The target is a heavy-metal-associated domain-containing protein from a Candidatus Woesearchaeota archaeon. Its site is a helical surface with adjoining loops, where small hydrophobic side chains lie among acidic ones.

Target sequence: MTTTTTINVQGMHCQSCEALLTDVLCELPGVKAAKVSLKAKAAQVEFDASEVSEKTLRAAIEAEGYTTN

The binder is a nanobody, numbered sequentially along its chain.

Starting sequence: DVQLQESGGGLVQAGGSLRLSCAASGSIFNFYVIGWWRQAPGKEREFVARIRSYRDPFLADSVKGRFTISIDSAENTLALQMNRLKPEDTAVYYCFAIDRNVYWGQGTQVTVSS

Predicted starting complex, target first:
Amino acid sequence: MTTTTTINVQGMHCQSCEALLTDVLCELPGVKAAKVSLKAKAAQVEFDASEVSEKTLRAAIEAEGYTTN
Amino acid sequence: DVQLQESGGGLVQAGGSLRLSCAASGSIFNFYVIGWWRQAPGKEREFVARIRSYRDPFLADSVKGRFTISIDSAENTLALQMNRLKPEDTAVYYCFAIDRNVYWGQGTQVTVSS
């Protein structure tokens, strides 16, 4: 089952942050797509909820030094 | 089920060093991320360091130049070498790992006296 969520992300300050976080999220098994926006201060993630949870997505973002809401 | 066990915490004088270890029940190379968070009394958890894809280290600005994160493949452990410790480094240090799920250790206390 494919689900889309938007995760608010604080601490992004440059365009390279978007690319890095997109790569990090897309490397997780079960993630189909990720769109990270510095301007929106958010990551929009499409994923298979049977393979990965939103909790894991948030943990991956936080492991890059950002904060999620 | 993944088990993470920290060791190496203790009491140390400011300016001193400690080395923390985190043992994993399965191969440490199965994780996309493995690293350390810490939590001081009365504060929220603070990111310390992680290794992504078993070879891409990243450390928080507050510890860069003082802490080093590494994987010991022979021992199947994650290590955090903490040098030039300061009282503000006092916290419980947690090992964490991410694959499909997120896993946390029980924590090890690090206390830095002035």
């Amino acid at each position: 089952m494919t689900t889309t969520t938007t995760i608010n992300v604080q601490g992004m300050h440059c365009q390279s942050c978007e690319a890095l976080l997109t790569d990090v999220l897309c490397e997780l098994p079960g993630v189909k797509a990720a769109k990270v926006s510095l301007k929106a201060k958010a990551a929009q993630v499409e994923f298979d909820a049977s393979e990965v949870s939103e909790k894991t997505l948030r943990a991956a973002i936080e492991a890059e030094g950002y904060t999620t809401n | 089920d993944v088990q993470l066990q920290e060791s190496g915490g203790g009491l140390v004088q400011a300016g001193g060093s400690l080395r923390l270890s985190c043992a994993a029940s399965g191969s440490i190379f199965n994780f996309y991320v493995i690293g350390w968070w810490r939590q001081a009394p009365g504060k929220e958890r603070e990111f310390v360091a992680r290794i992504r894809s078993y070879r891409d280290p990243f450390l928080a600005d507050s510890v860069k130049g003082r802490f080093t994160i590494s994987i010991d493949s022979a021992e199947n452990t994650l290590a955090l070498q903490m040098n030039r410790l300061k009282p503000e480094d006092t916290a419980v240090y947690y090992c964490f790992a991410i694959d499909r799920n997120v896993y946390w250790g029980q924590g090890t206390q690090v206390t830095v006296s002035s």

All structures and binding effects here are computational judgments of a predicted interface, not measurements.

Problem: Binder Arg100, in CDR3, rests against target Glu51 and hydrogen-bonds to its backbone, while its own backbone bonds to target Thr56. What does R100S do?

Solution: The design ranks about the same, so the parent sequence stays. Serine loses Glu51 but keeps the Thr56 bond, suggesting that the long side chain is dispensable.

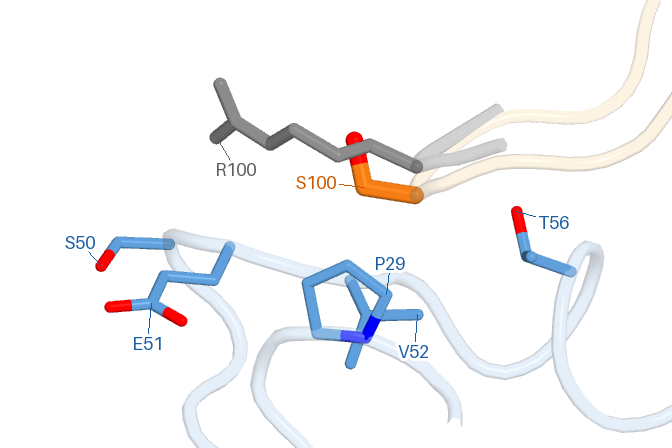
R100S near target Glu51 and Thr56, with the old side chain gray, the new one orange and target residues blue. Dashes in these pictures mark polar contacts in a single prediction; the text counts only contacts that most of the models share.

Problem: In CDR1, Tyr32 lies against target Pro29. In CDR2, Arg50 touches target Ala63, bonds to its backbone and forms a salt bridge with Glu64. How do Y32V and R50N fare together?

Solution: The pair is predicted to bind worse and yields no reliable pose. Losing the salt bridge may matter, but the substitutions cannot be separated.

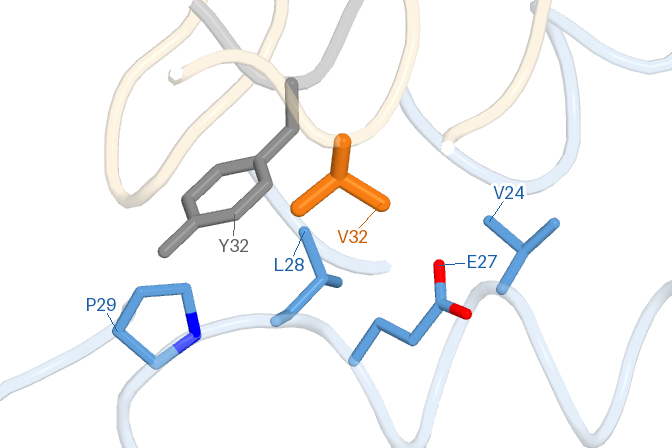
Y32V beside target Val24, Glu27, Leu28 and Pro29.

Problem: R50H alters the same arginine, while S53R replaces a CDR2 serine that grazes target Glu27. What follows?

Solution: This step ranks worse, with an uncertain pose. Histidine is shorter and mostly neutral, so it may pair poorly with Glu64, though Arg53 could also be responsible.

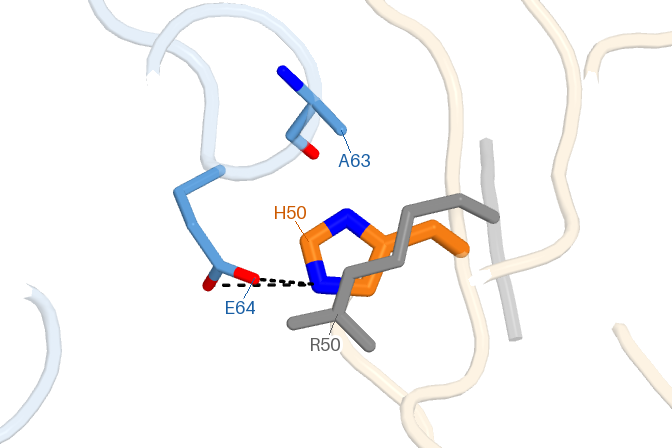
R50H beside target Ala63 and Glu64.

Problem: Val102, in CDR3, sits against target Ala59. Does V102T matter?

Solution: Predicted binding worsens, and no placement is dependable. Threonine has nearly valine's shape, so its hydroxyl probably suits this nonpolar contact poorly.

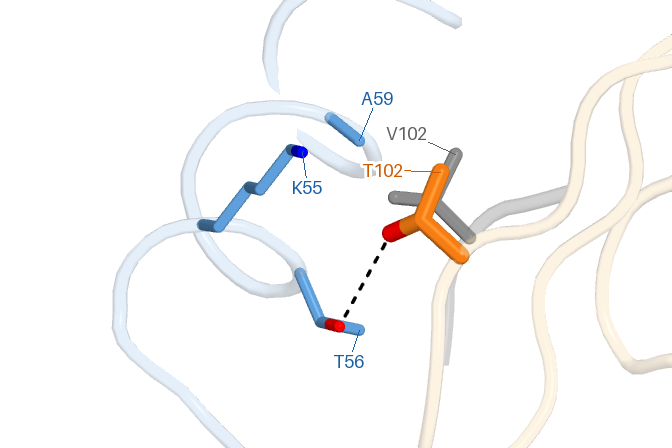
V102T near target Lys55, Thr56 and Ala59.

Problem: Asp99, in CDR3, only brushes target Leu28, Pro29 and Thr56. What about D99R?

Solution: It ranks worse, without a settled pose. Such faint contacts do not explain the loss.

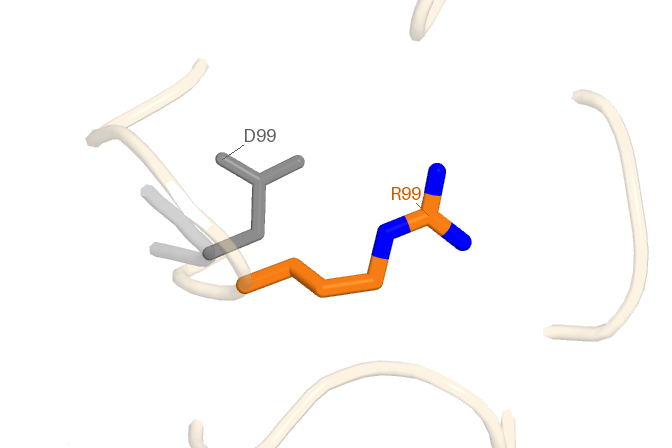
D99R, with no target residue close enough to draw.

Problem: Arg52, in CDR2, lies against target Val24 and forms a salt bridge with Glu27. What happens with R52F?

Solution: The variant is predicted to bind worse and cannot be placed with confidence. A ring might cover Val24, but it offers Glu27 no countercharge.

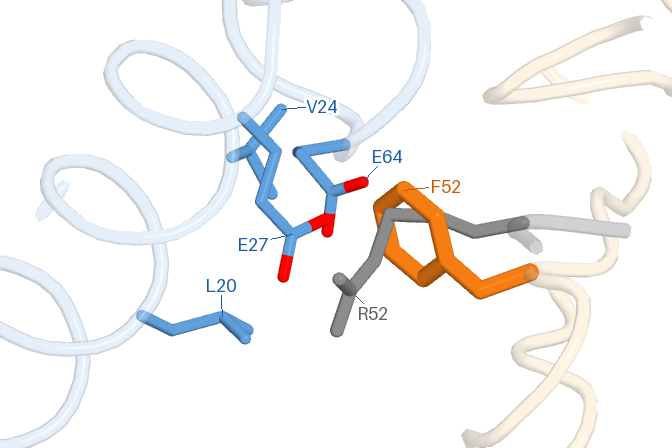
R52F among target Leu20, Val24, Glu27 and Glu64.

Problem: D99L puts a hydrophobic side chain where aspartate skims target Leu28, Pro29 and Thr56. How does it compare?

Solution: It ranks worse, again with no trustworthy pose. Since both arginine and leucine lose ground, aspartate may help shape the binder's own loop.

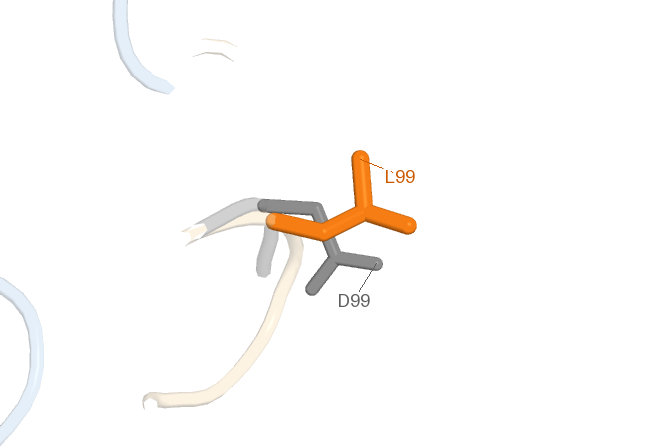
D99L, with no target residue within drawing range.

Problem: R50W sets a large ring in place of the arginine that engages target Ala63 and Glu64. What is the effect?

Solution: The prediction is for worse binding, with the pose unresolved. This substitution isolates position 50, and suggests that bulk cannot replace arginine's charge and flexible reach.

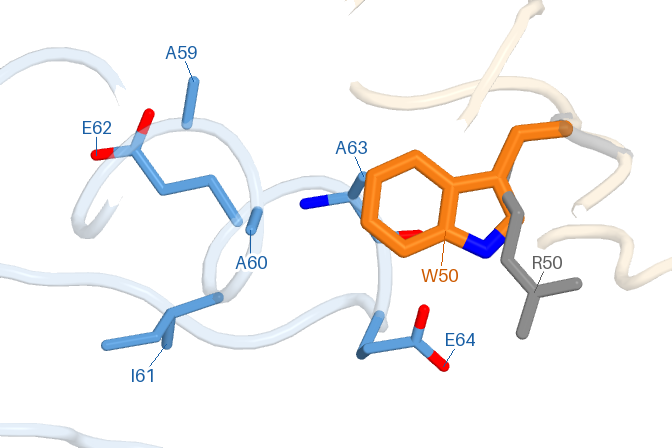
R50W laid onto the earlier design's pose, near target Ala59 through Glu64.

Problem: S53N changes the serine at the edge of target Glu27, and R100S removes the side chain touching Glu51. What do they do together?

Solution: The design ranks better and becomes the parent sequence. Asn53 still only grazes Glu27, while Ser100 keeps the Thr56 bond and meets target Pro29. Binder Tyr32 leaves Pro29 to contact Val24 and Glu27, hydrogen-bonding to the latter. This rearrangement may explain the gain. R100S alone was neutral, so Asn53 probably contributes, perhaps only in combination.

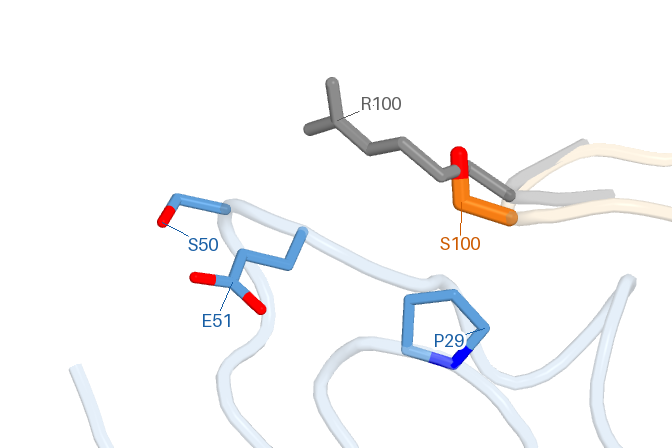
R100S near target Pro29, Ser50 and Glu51.

Problem: Phe58, in CDR2, lies against target Glu64 and Gly65, and Ile98, in CDR3, covers Ala59 and Ala60. What comes of F58W with I98V?

Solution: They are predicted to bind far worse, leaving no credible pose. Tryptophan may crowd its site, or valine may fall short of the alanines.

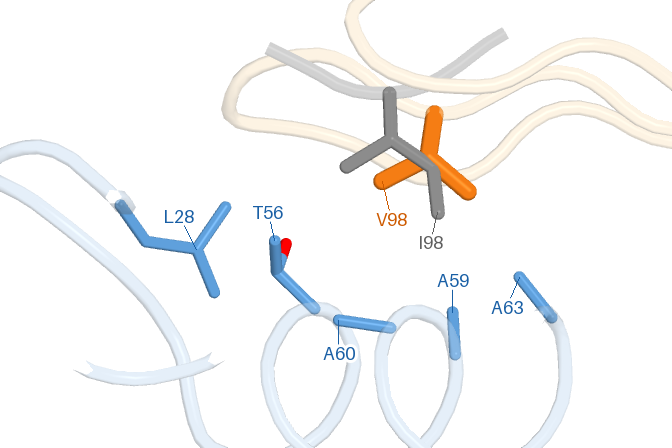
I98V near target Thr56, Ala59, Ala60 and Ala63.

Problem: Tyr54, in CDR2, has no consistent contact with the target. Does Y54G change anything?

Solution: It ranks better and is carried forward. Glycine makes no steady contact either, so contacts give no explanation. It may let the loop adopt a more suitable backbone shape.

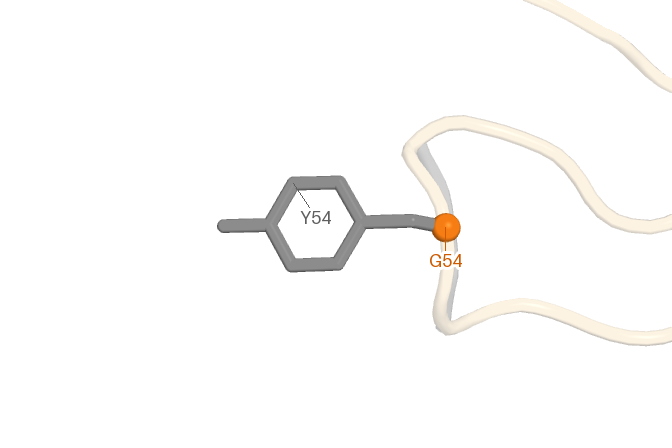
Y54G, with no target residue near enough to show.

Problem: Tyr32 now touches target Val24, Glu27 and Leu28, hydrogen-bonding to Glu27 and to the Val24 backbone. How does Y32E fare?

Solution: Predicted binding is worse. Glu32 keeps the Leu28 contact but brings a negative charge close to Glu27, and repulsion is the likely cost. Binder Arg52 and Asn53 gain bonds to Glu27, while Phe58 loses target Gly65.

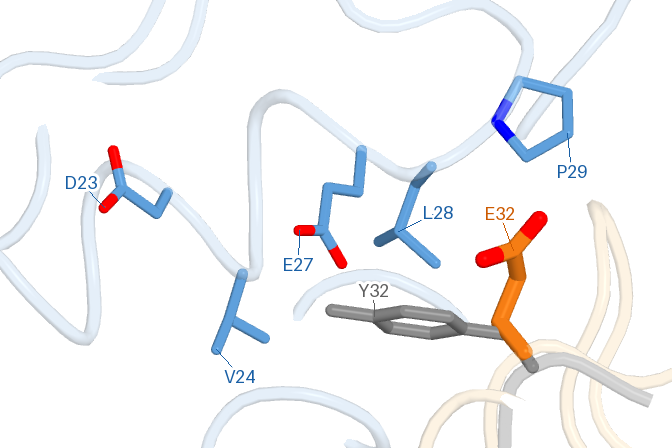
Y32E beside target Asp23, Val24, Glu27 and Leu28.

Problem: Ile98 covers target Ala59 and Ala60, while Ser100 meets Pro29 and bonds to Thr56. What about I98V with S100E?

Solution: The pair ranks far worse, with no convincing pose. Both steps containing I98V fall sharply, which casts suspicion on valine without isolating it. Glu100 could also be repelled by target Glu51.

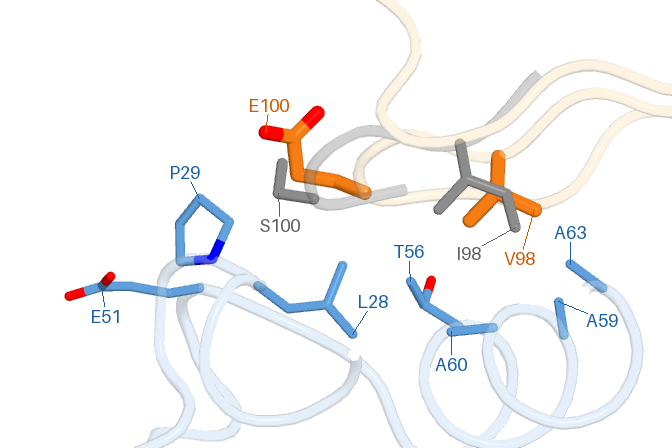
S100E and I98V near target Pro29, Glu51, Ala59 and Ala60.

Problem: Y32N puts a small amide where tyrosine meets target Val24, Glu27 and Leu28. What results?

Solution: It is predicted to bind better and gives the next parent sequence. Asn32 bonds to the Glu27 backbone and touches Leu28. Binder Arg52 regains its salt bridge with Glu27, and Asn53 hydrogen-bonds to that glutamate. Those two bonds also appear with Y32E, so the advantage probably lies in making room for them without adding negative charge. The gain comes despite Arg50 losing its bond to target Ala63, Phe58 losing Gly65 and Val102 losing Lys55.

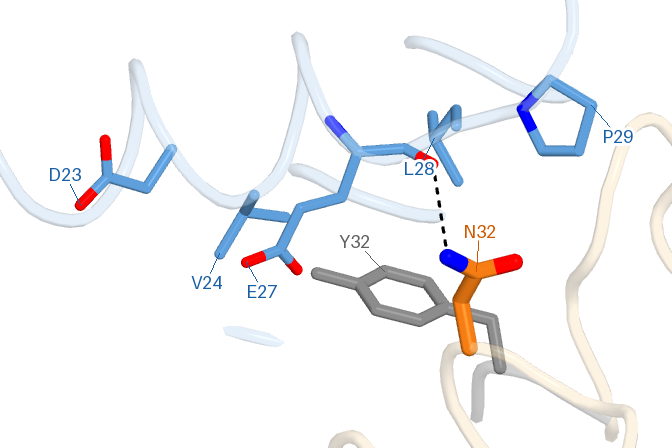
Y32N beside target Asp23, Val24, Glu27 and Leu28.

Problem: D99A trims the aspartate brushing target Leu28, Pro29 and Thr56, and S100R replaces the serine against Pro29. How does this pair do?

Solution: It ranks far worse. Ala99 keeps the faint contacts, and Arg100 trades Pro29 for Glu51 while retaining the Thr56 bond. Earlier steps make the loss of Asp99 a plausible cause, though arginine may also fit this parent sequence less well.

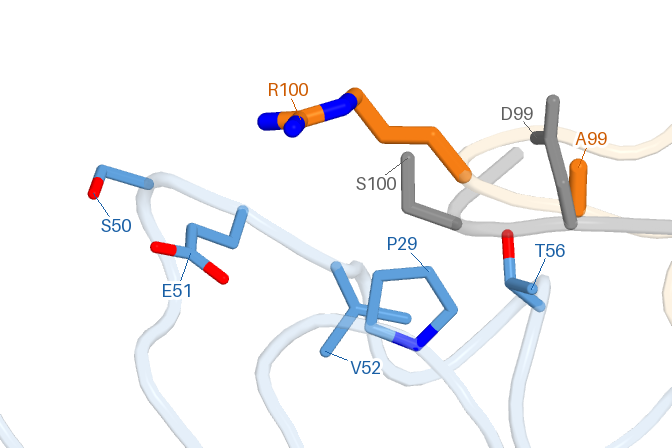
S100R and D99A near target Pro29, Glu51 and Thr56.

Problem: Val33, in CDR1, just reaches target Ala63. What does V33I do?

Solution: Predicted binding is essentially unchanged, and the parent sequence stands. Isoleucine contacts Ala60 and Ala63, and binder Phe47 picks up target Gly65, but the added packing brings no clear benefit.

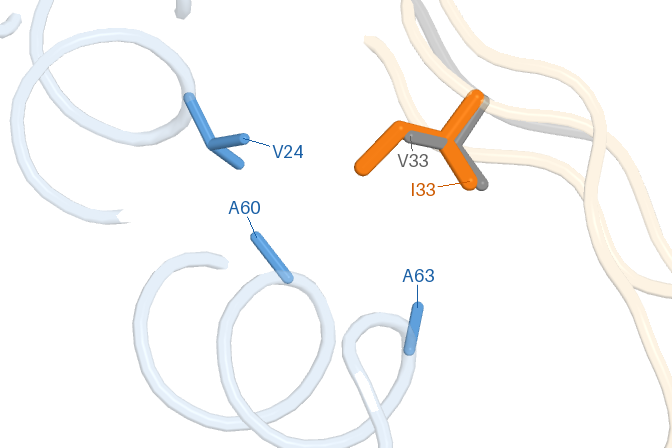
V33I near target Val24, Ala60 and Ala63.

The best design carries Y32N, S53N, Y54G and R100S. It ranks far better than the start, and its predicted interface is moderately confident.

Final sequence: DVQLQESGGGLVQAGGSLRLSCAASGSIFNFNVIGWWRQAPGKEREFVARIRNGRDPFLADSVKGRFTISIDSAENTLALQMNRLKPEDTAVYYCFAIDSNVYWGQGTQVTVSS

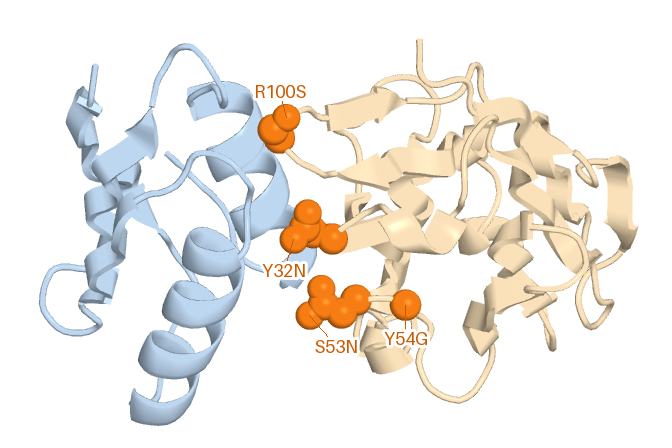
The final complex, target pale blue and binder pale orange, with side chains that differ from the start as orange spheres.

The predictions favor a hydrophobic center flanked by partners for the target's glutamates. Binder Ile98, Val102, Phe96 and Phe47 cover target Ala59, Ala60 and Ala63, while Trp37 and Phe58 lie against Glu62 and Glu64. Binder Arg50 and Arg52 supply positive charge to target Glu64 and Glu27, and the neutral amides Asn32 and Asn53 add hydrogen bonds at Glu27. Position 100 bonds to target Thr56 through its backbone, so serine suffices. Glycine at 54 and aspartate at 99 are favored despite little or no contact.

The same predictions argue against an acid at binder position 32, aromatic replacements for Arg50 or Arg52, a hydroxyl at 102 and, less certainly, a shorter side chain at 98.